Student: The target is an L-amino acid ligase C-terminal domain-containing protein from Chloroflexota.

Target sequence: MILRHAIGEEVQSVERDTYAAGVMMIPIPSAGMLKAVKGVEEAEAVPLITGVEITAQLHHLLVPLPEGASYLGFIFARGDTPEAVEEAIRQAHSRLHFEIRREIPVLSMR

Starting antibody Fv, with heavy (HC) and light (LC) chains each numbered sequentially: VH: DVQLKQSGPGLVQPSQSLSITCTVSGFSLTGANMHWVRQSPGKGLEWLGVIYKRGGISYNAAFISRLTISKDNSKSQVFFKMNSLQANDTGIYYCGRLDNGRGRNYWGQGTSVTVSS VL: DIQMTQTTSSLSASLGDRVTISCRASQDIKKYLNWYQQKPDGTVKLLIYYASSLLSGVPSRFSGSGSGTDYSLTISNLEQEDIATYFCQQSYSSSLTFGGGTKLEIK

Co-folded model of the target and the binder:
């Protein structure tokens, strides 16, 4: 089962001296086993993106916030304005596809 | 200084294969996405595909059945091979680094390809 | 695929003129729109990225504008060296597409 994460996640951006920078902590959209990640290189290719880092491990159980304490990864951008940076991050996020399979979950979580 | 130097044939017979090598200098292929674009009288500029810095490849769907892109990071070379050329494949074929931020947009000199019939 | 349309294929103007070249996308491309200049010798150079951001070293007489589906390139105070074909290109999709080009001639 492939779950596509929707627009609306918090994007943090700031304007400094001569540039703006931003980061998204990629939220876990649903509980389950992470089976695949697609689109990382496509996401990195979005203009203004400086990095896409997937920190979630394949074949590990995902637990969304607030019950969990982790993210799927991070998206970083730098550009001329906060608006451009935020749009770049959202575009990069839209190119990522996390395949999450539901599992019988509960007893393995503490 | 950044250079993208293309080698390859000028004249190709119908149904033959086209091979072009793009040799880069001034940057590392491990830090760049490398694109192929052609320019033809009938279709103008057409994106053909990309090989990403990490080695992933995406093709224009219209070409996926006959196009192969690869690279050798240690030789700073990107390879383009297209099979089954026809007359409408006549045009100029470019390799390019099309990273639009921070001025990293560089094009090779182009390889003129004529498919005679 | 996202279709990019430049309805004007050829444009003649006088030195010193202001010219505007238009580009339309088949869908909202969120300002992921680039402008390229191709000189008669075939050399291609990026002028503008993200609809309006001027690349370092490009003369300030070049400017870009637009949003959504409609974009334009403006050249103020046209000079002889501006004889070229101008292409728009979207990078909203990872599958890139180009406009048909607008050839600019000086008369």
């Amino acid at each position: 089962m492939i779950l596509r994460h929707a627009i609306g996640e918090e994007v943090q951006s700031v304007e400094r001296d001569t540039y703006a920078a931003g980061v998204m902590m990629i939220p876990i959209p649903s509980a389950g086993m992470l089976k695949a990640v697609k689109g990382v290189e496509e996401a990195e290719a979005v203009p203004l993106i400086t990095g896409v880092e997937i920190t979630a491990q394949l074949h590990h159980l995902l637990v969304p916030l607030p019950e969990g304490a982790s993210y799927l990864g991070f998206i970083f951008a730098r550009g001329d304005t906060p608006e451009a940076v935020e749009e770049a991050i959202r575009q990069a996020h839209s190119r990522l596809h996390f395949e999450i399979r539901r599992e019988i979950p509960v007893l393995s979580m503490r | 200084d950044v250079q993208l130097k293309q080698s390859g044939p000028g004249l190709v017979q119908p149904s033959q294969s086209l091979s072009i090598t793009c040799t880069v200098s001034g940057f590392s292929l491990t830090g760049a996405n490398m694109h192929w674009v052609r320019q033809s009288p009938g279709k103008g500029l057409e994106w053909l595909g990309v090989i990403y810095k990490r080695g992933g490849i995406s093709y224009n769907a219209a070409f996926i059945s006959r196009l192969t892109i690869s690279k050798d990071n240690s030789k700073s070379q990107v390879f383009f091979k297209m099979n089954s050329l026809q007359a409408n494949d006549t045009g100029i074929y470019y390799c390019g680094r099309l990273d639009n931020g921070r001025g990293r947009n560089y094009w090779g000199q182009g390889t003129s390809v004529t498919v005679s019939s | 695929d996202i279709q990019m349309t430049q309805t004007t294929s050829s444009l003649s103007a006088s030195l010193g003129d202001r010219v505007t070249i238009s580009c339309r996308a088949s869908q909202d491309i969120k300002k992921y729109l680039n402008w390229y200049q191709q000189k008669p010798d075939g050399t291609v150079k990026l002028l503008i990225y993200y609809a309006s951001s001027l690349l370092s070293g490009v003369p300030s007489r070049f400017s870009g504008s637009g949003s959504g589906t409609d974009y334009s390139l403006t050249i103020s105070n046209l000079e002889q060296e501006d004889i070229a074909t101008y292409f728009c290109q979207q990078s909203y999709s990872s599958s890139l597409t180009f406009g048909g080009g607008t050839k600019l001639e000086i008369k």

Tutor: All structures and effects on binding here are computed predictions, not measurements.

Student: What happens with HC Y52R and LC Y92T?

Tutor: Predicted binding is far weaker. In the parent sequence, HC Y52 in CDR-H2 rests against target E41 and E42, while LC Y92 in CDR-L3 hydrogen-bonds through its backbone to target Q91 and R95. The variant has no reliable pose, and either swap could be responsible.

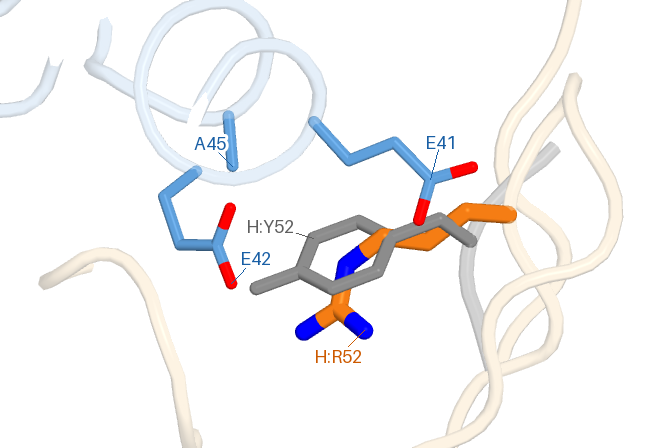
HC Y52R beside target E41, E42 and A45, with the old side chain gray, the new one orange and target residues blue. Only one of the repeated predictions is pictured each time, with dashes for its possible hydrogen bonds; the text goes by what most predictions agree on, which may be fewer bonds.

Student: And HC Y52D alone?

Tutor: It is predicted to be very harmful, leaving the binding mode uncertain. Aspartate probably suffers from both losing the ring and bringing negative charge toward two target glutamates.

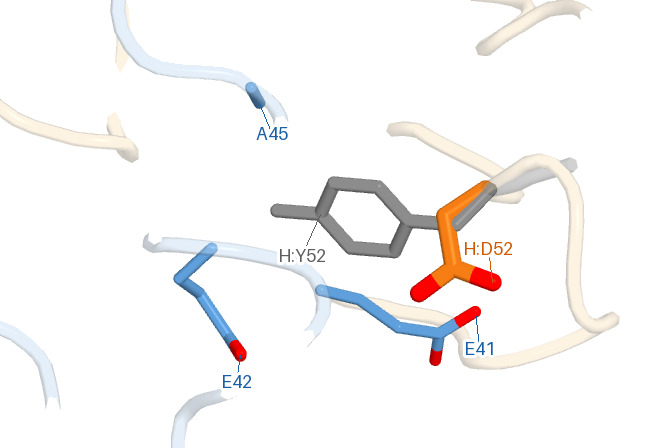
HC Y52D, overlaid on the parent pose, with target E41, E42 and A45.

Student: How about LC Y49W with LC S94T?

Tutor: The modelled interaction gets stronger, and this becomes the parent sequence. Framework residue LC Y49 only grazes target L48 and D80, whereas the larger tryptophan packs against L48, plausibly covering more hydrophobic surface. LC T94 keeps serine's contact with target E42. Their contributions can't be separated.

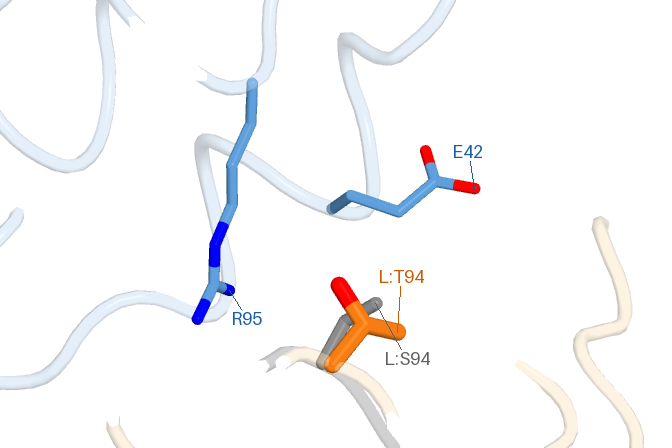
LC S94T with target E42 and R95.

Student: What do HC Y52Q and LC Y32H do?

Tutor: They sharply reduce predicted binding, and no dependable pose emerges. Besides removing the HC ring, they replace a CDR-L1 tyrosine that lies against target V46, P47, E87 and Q91 and hydrogen-bonds to the A88 backbone.

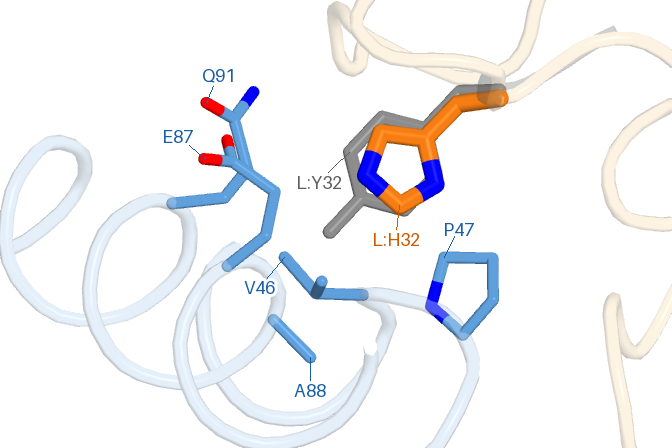
LC Y32H, overlaid on the parent pose, with target V46, P47, E87, A88 and Q91.

Student: And HC R102F with LC Y50N?

Tutor: Predicted binding is improved, so both carry forward. HC R102 in CDR-H3 sits near target R78, and phenylalanine, which just brushes that arginine, may help by removing the repulsion. In CDR-L2, LC N50 trades tyrosine's packing on target A84 for glancing contact with P47 and L48. The pair gains even though LC Y32 loses its bond to target A88.

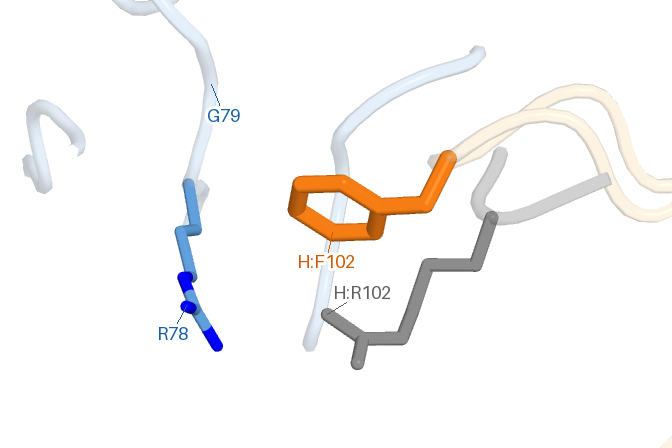
HC R102F with target R78 and G79.

Student: What about HC Y52F plus HC N100S?

Tutor: Predicted binding is essentially unchanged, and the parent sequence stays. Phenylalanine still packs against target E41 and E42, though no longer A45, suggesting the hydroxyl is dispensable. Neither residue at HC 100 makes steady contact. HC R54 gains a hydrogen bond to the target V52 backbone.

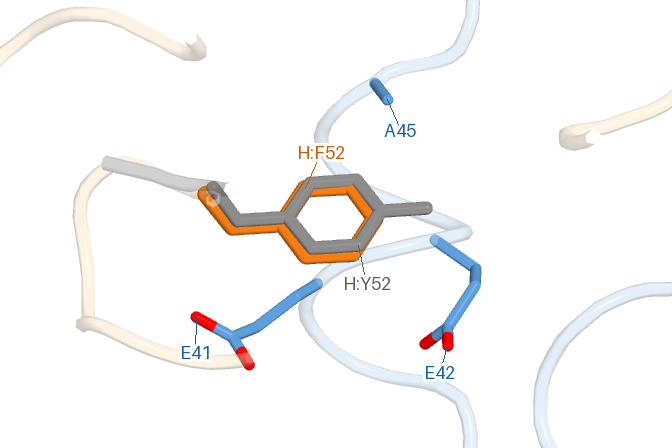
HC Y52F with target E41, E42 and A45.

Student: How does HC Y52K fare?

Tutor: The modelled interaction gets much weaker, without a trustworthy pose. Lysine might seem to suit target E41 and E42, but opposite charge apparently cannot replace a flat ring lying across their side chains.

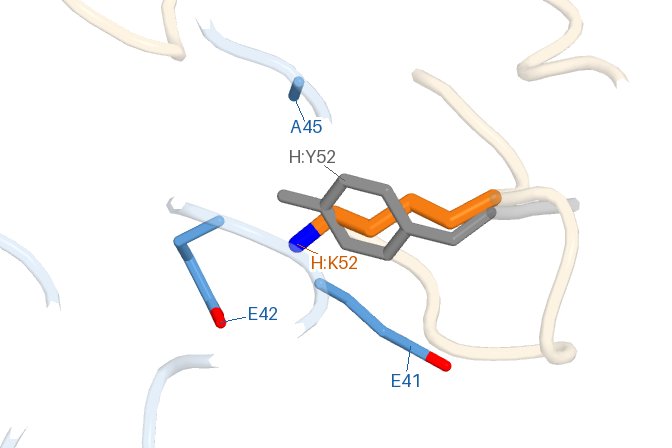
HC Y52K with target E41, E42 and A45.

Student: And LC N50W with LC T94Y?

Tutor: That pair is predicted to be harmful. LC W50 packs against target A84 and E87, but LC Y94 keeps only target E42, where threonine also reaches R95. The lost contact or the added bulk could be the cost.

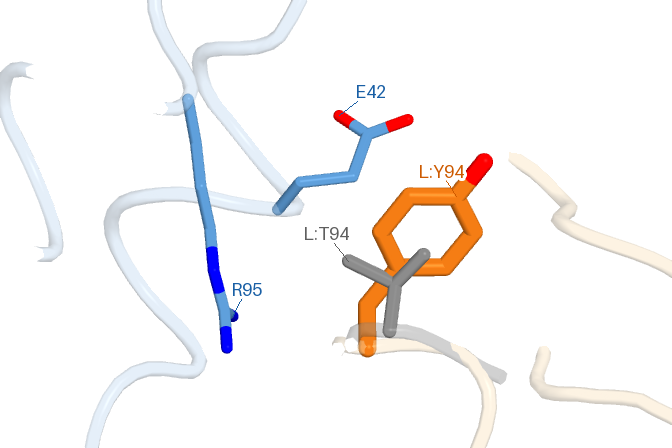
LC T94Y with target E42 and R95.

Student: What comes of HC G56F and HC G101L?

Tutor: Predicted binding is greatly reduced. HC F56 packs against target E41, and HC L101 against target L48, which glycine hardly reaches. However, the backbone hydrogen bonds from HC G56 and R54 to target E41 both disappear, perhaps because the larger side chains shift the loops.

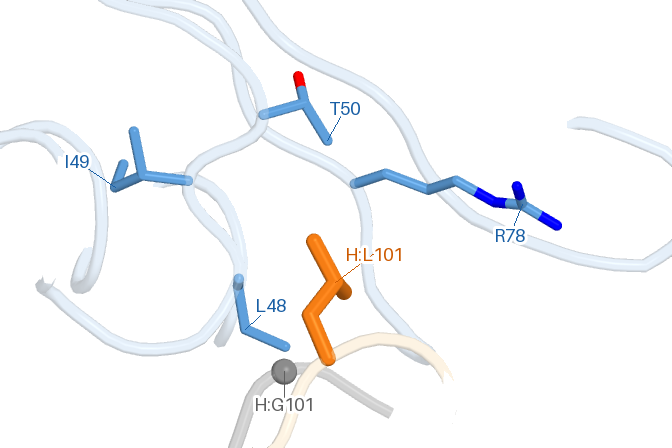
HC G101L with target L48, I49, T50 and R78.

Student: And HC R54I with HC G56L?

Tutor: These are predicted to be very harmful, and the antibody has no settled placement. In the parent sequence, both positions bond to target E41 through their backbones, and HC R54 forms a salt bridge with target E44. Two hydrophobic side chains seem poorly matched to this acidic patch.

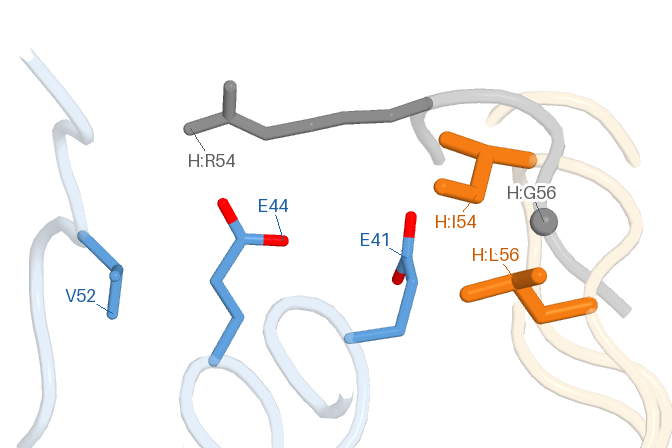
HC R54I and HC G56L with target E41, E44 and V52.

Student: What about HC G56K with LC S91E?

Tutor: Predicted binding is stronger, giving a new parent sequence. HC K56 gives up glycine's backbone bond but packs against target E41 and E42 and forms a salt bridge with E42. LC E91 keeps the backbone bond to target R95 and adds contact with P47, as does LC W49. Charge matching is a plausible reason, though neither swap is isolated.

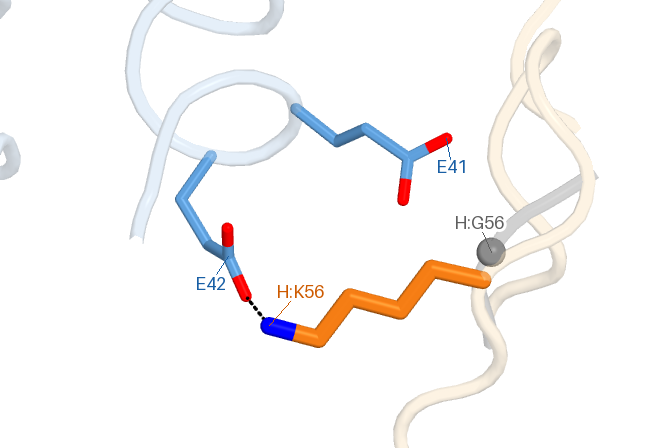
HC G56K with target E41 and E42.

Student: And HC G55L with LC Y32E?

Tutor: The modelled interaction gets weaker. HC 55 has no steady contact either way. LC E32 keeps target Q91 and forms a salt bridge with R95, but loses tyrosine's packing on P47 and E87 and its hydrogen bonds to E87. Those losses probably outweigh both the bridge and new HC R54 contacts with target V40, E44 and V52.

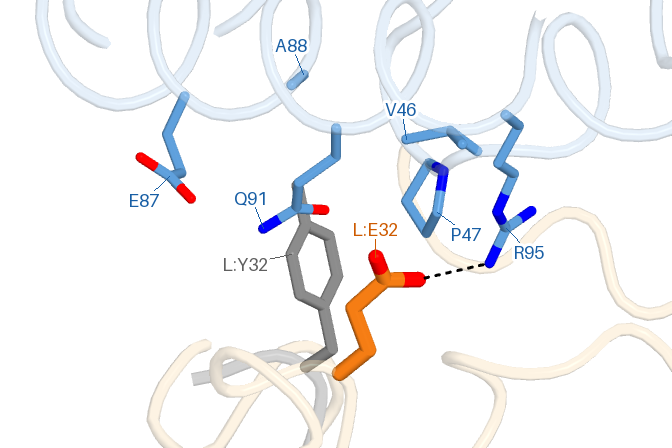
LC Y32E with target V46, P47, E87, A88, Q91 and R95.

Student: What do HC Y52E and LC W49H give?

Tutor: Much weaker predicted binding, with no credible pose. The first puts an acid beside target E41 and E42, and the second shrinks the ring covering target P47 and L48. Either could hurt.

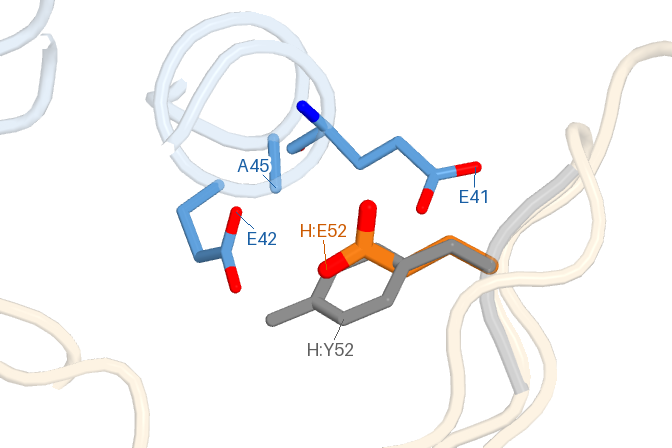
HC Y52E, overlaid on the parent pose, with target E41, E42 and A45.

Student: How about LC Y32L with LC Y92Q?

Tutor: Predicted binding is reduced. LC L32 retains target P47 and Q91 but loses E87, and its side chain cannot hydrogen-bond. LC Q92 bonds to target Q91 and keeps the backbone bond to R95, yet lacks tyrosine's packing on Q91.

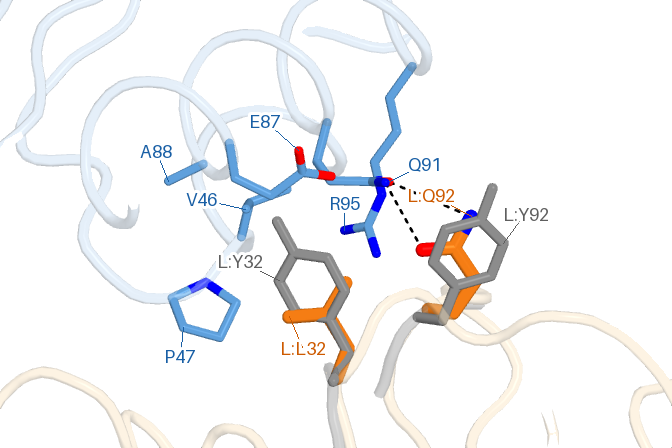
LC Y32L and LC Y92Q with target V46, P47, E87, A88, Q91 and R95.

Student: And HC Y52M with HC G55S?

Tutor: The modelled interaction gets far weaker. HC M52 packs against target E41 but not E42, and HC S55 merely skims E41. Elsewhere, HC F102 loses target I49, LC W49 loses target P47, and LC Y32 loses a hydrogen bond to target E87. A flexible methionine may position the antibody less well than a ring does.

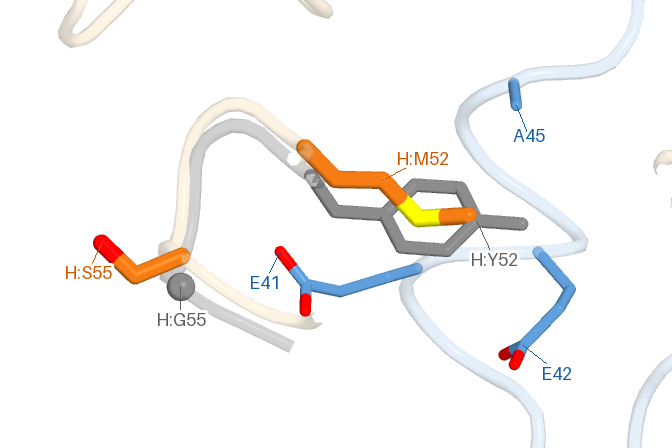
HC Y52M and HC G55S with target E41, E42 and A45.

Student: What happens with LC Y32D and LC T94V?

Tutor: Together they are predicted to be very harmful, and the pose is unresolved. Aspartate is short and shares the charge of target E87. Valine keeps threonine's shape but removes a hydroxyl near target E42 and R95.

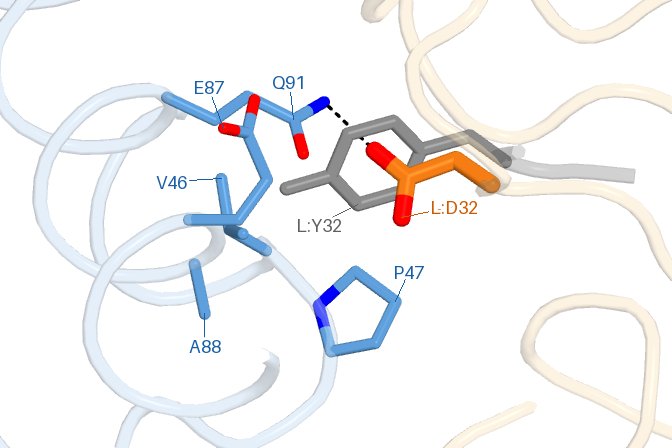
LC Y32D with target V46, P47, E87, A88 and Q91.

Student: And HC Y52K with LC Y32Q?

Tutor: Predicted binding is severely reduced, with no convincing pose. Both tyrosines lose their rings, but HC Y52K alone already causes a large drop, so this says little about the glutamine.

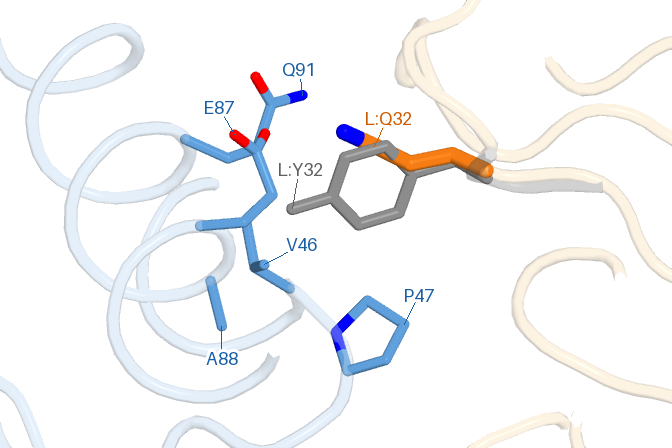
LC Y32Q, overlaid on the parent pose, with target V46, P47, E87, A88 and Q91.

Student: What about HC N100T?

Tutor: It is predicted to be helpful, and it is kept. Asparagine has no steady contact, threonine only brushes target P47, and HC F102 loses its packing on target I49. These contacts don't explain the gain.

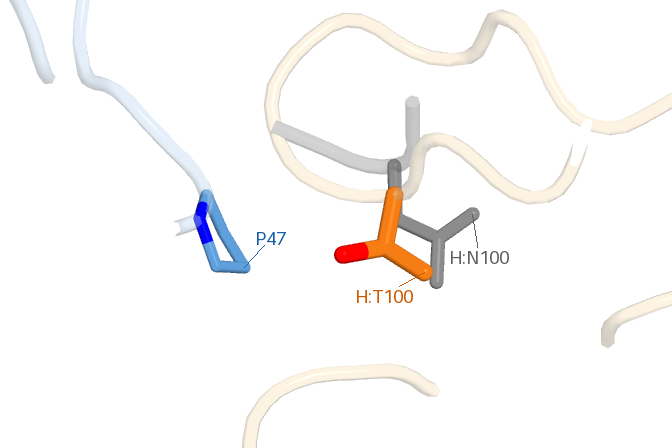
HC N100T with target P47.

Student: Which design is best overall?

Tutor: That variant, with far stronger predicted binding than the start and a confidently modelled interface. It carries HC G56K, N100T and R102F, and LC Y49W, Y50N, S91E and S94T.

Its sequence: VH: DVQLKQSGPGLVQPSQSLSITCTVSGFSLTGANMHWVRQSPGKGLEWLGVIYKRGKISYNAAFISRLTISKDNSKSQVFFKMNSLQANDTGIYYCGRLDTGFGRNYWGQGTSVTVSS VL: DIQMTQTTSSLSASLGDRVTISCRASQDIKKYLNWYQQKPDGTVKLLIWNASSLLSGVPSRFSGSGSGTDYSLTISNLEQEDIATYFCQQEYSTSLTFGGGTKLEIK

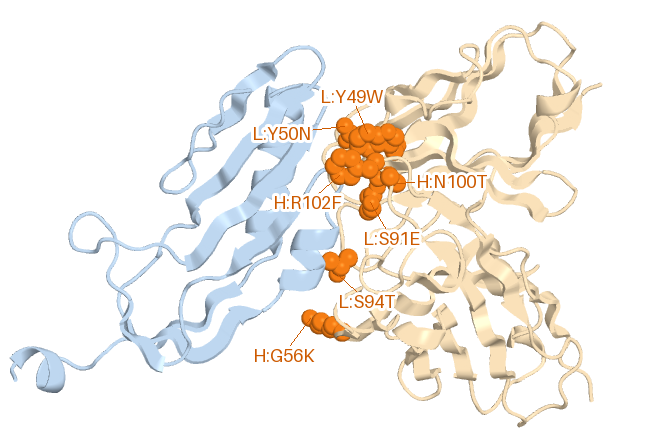
The final complex, with the target pale blue, the antibody pale orange and side chains differing from the start as orange spheres.

Student: So what does this target want from a binder?

Tutor: At the acidic helix bearing target E41, E42 and E44, the predictions favor an aromatic ring at HC 52, flanked by positive HC R54 and K56. Over the target's hydrophobic loop they favor LC W49 on P47 and L48, and uncharged HC F102 on L48 and T50, with threonine nearby at HC 100.

Along the helix bearing target E87, Q91 and R95, they favor LC Y32 for both packing and hydrogen bonding, LC E91 and Y92 with their backbone bonds, and a small LC T94.

They disfavor charged or other non-aromatic residues at HC 52, replacing LC Y32, large hydrophobic groups at HC 54 and 56, and possibly positive charge near target R78. Most of these preferences rest on paired swaps, so the case against aspartate and lysine at HC 52 is the firmest.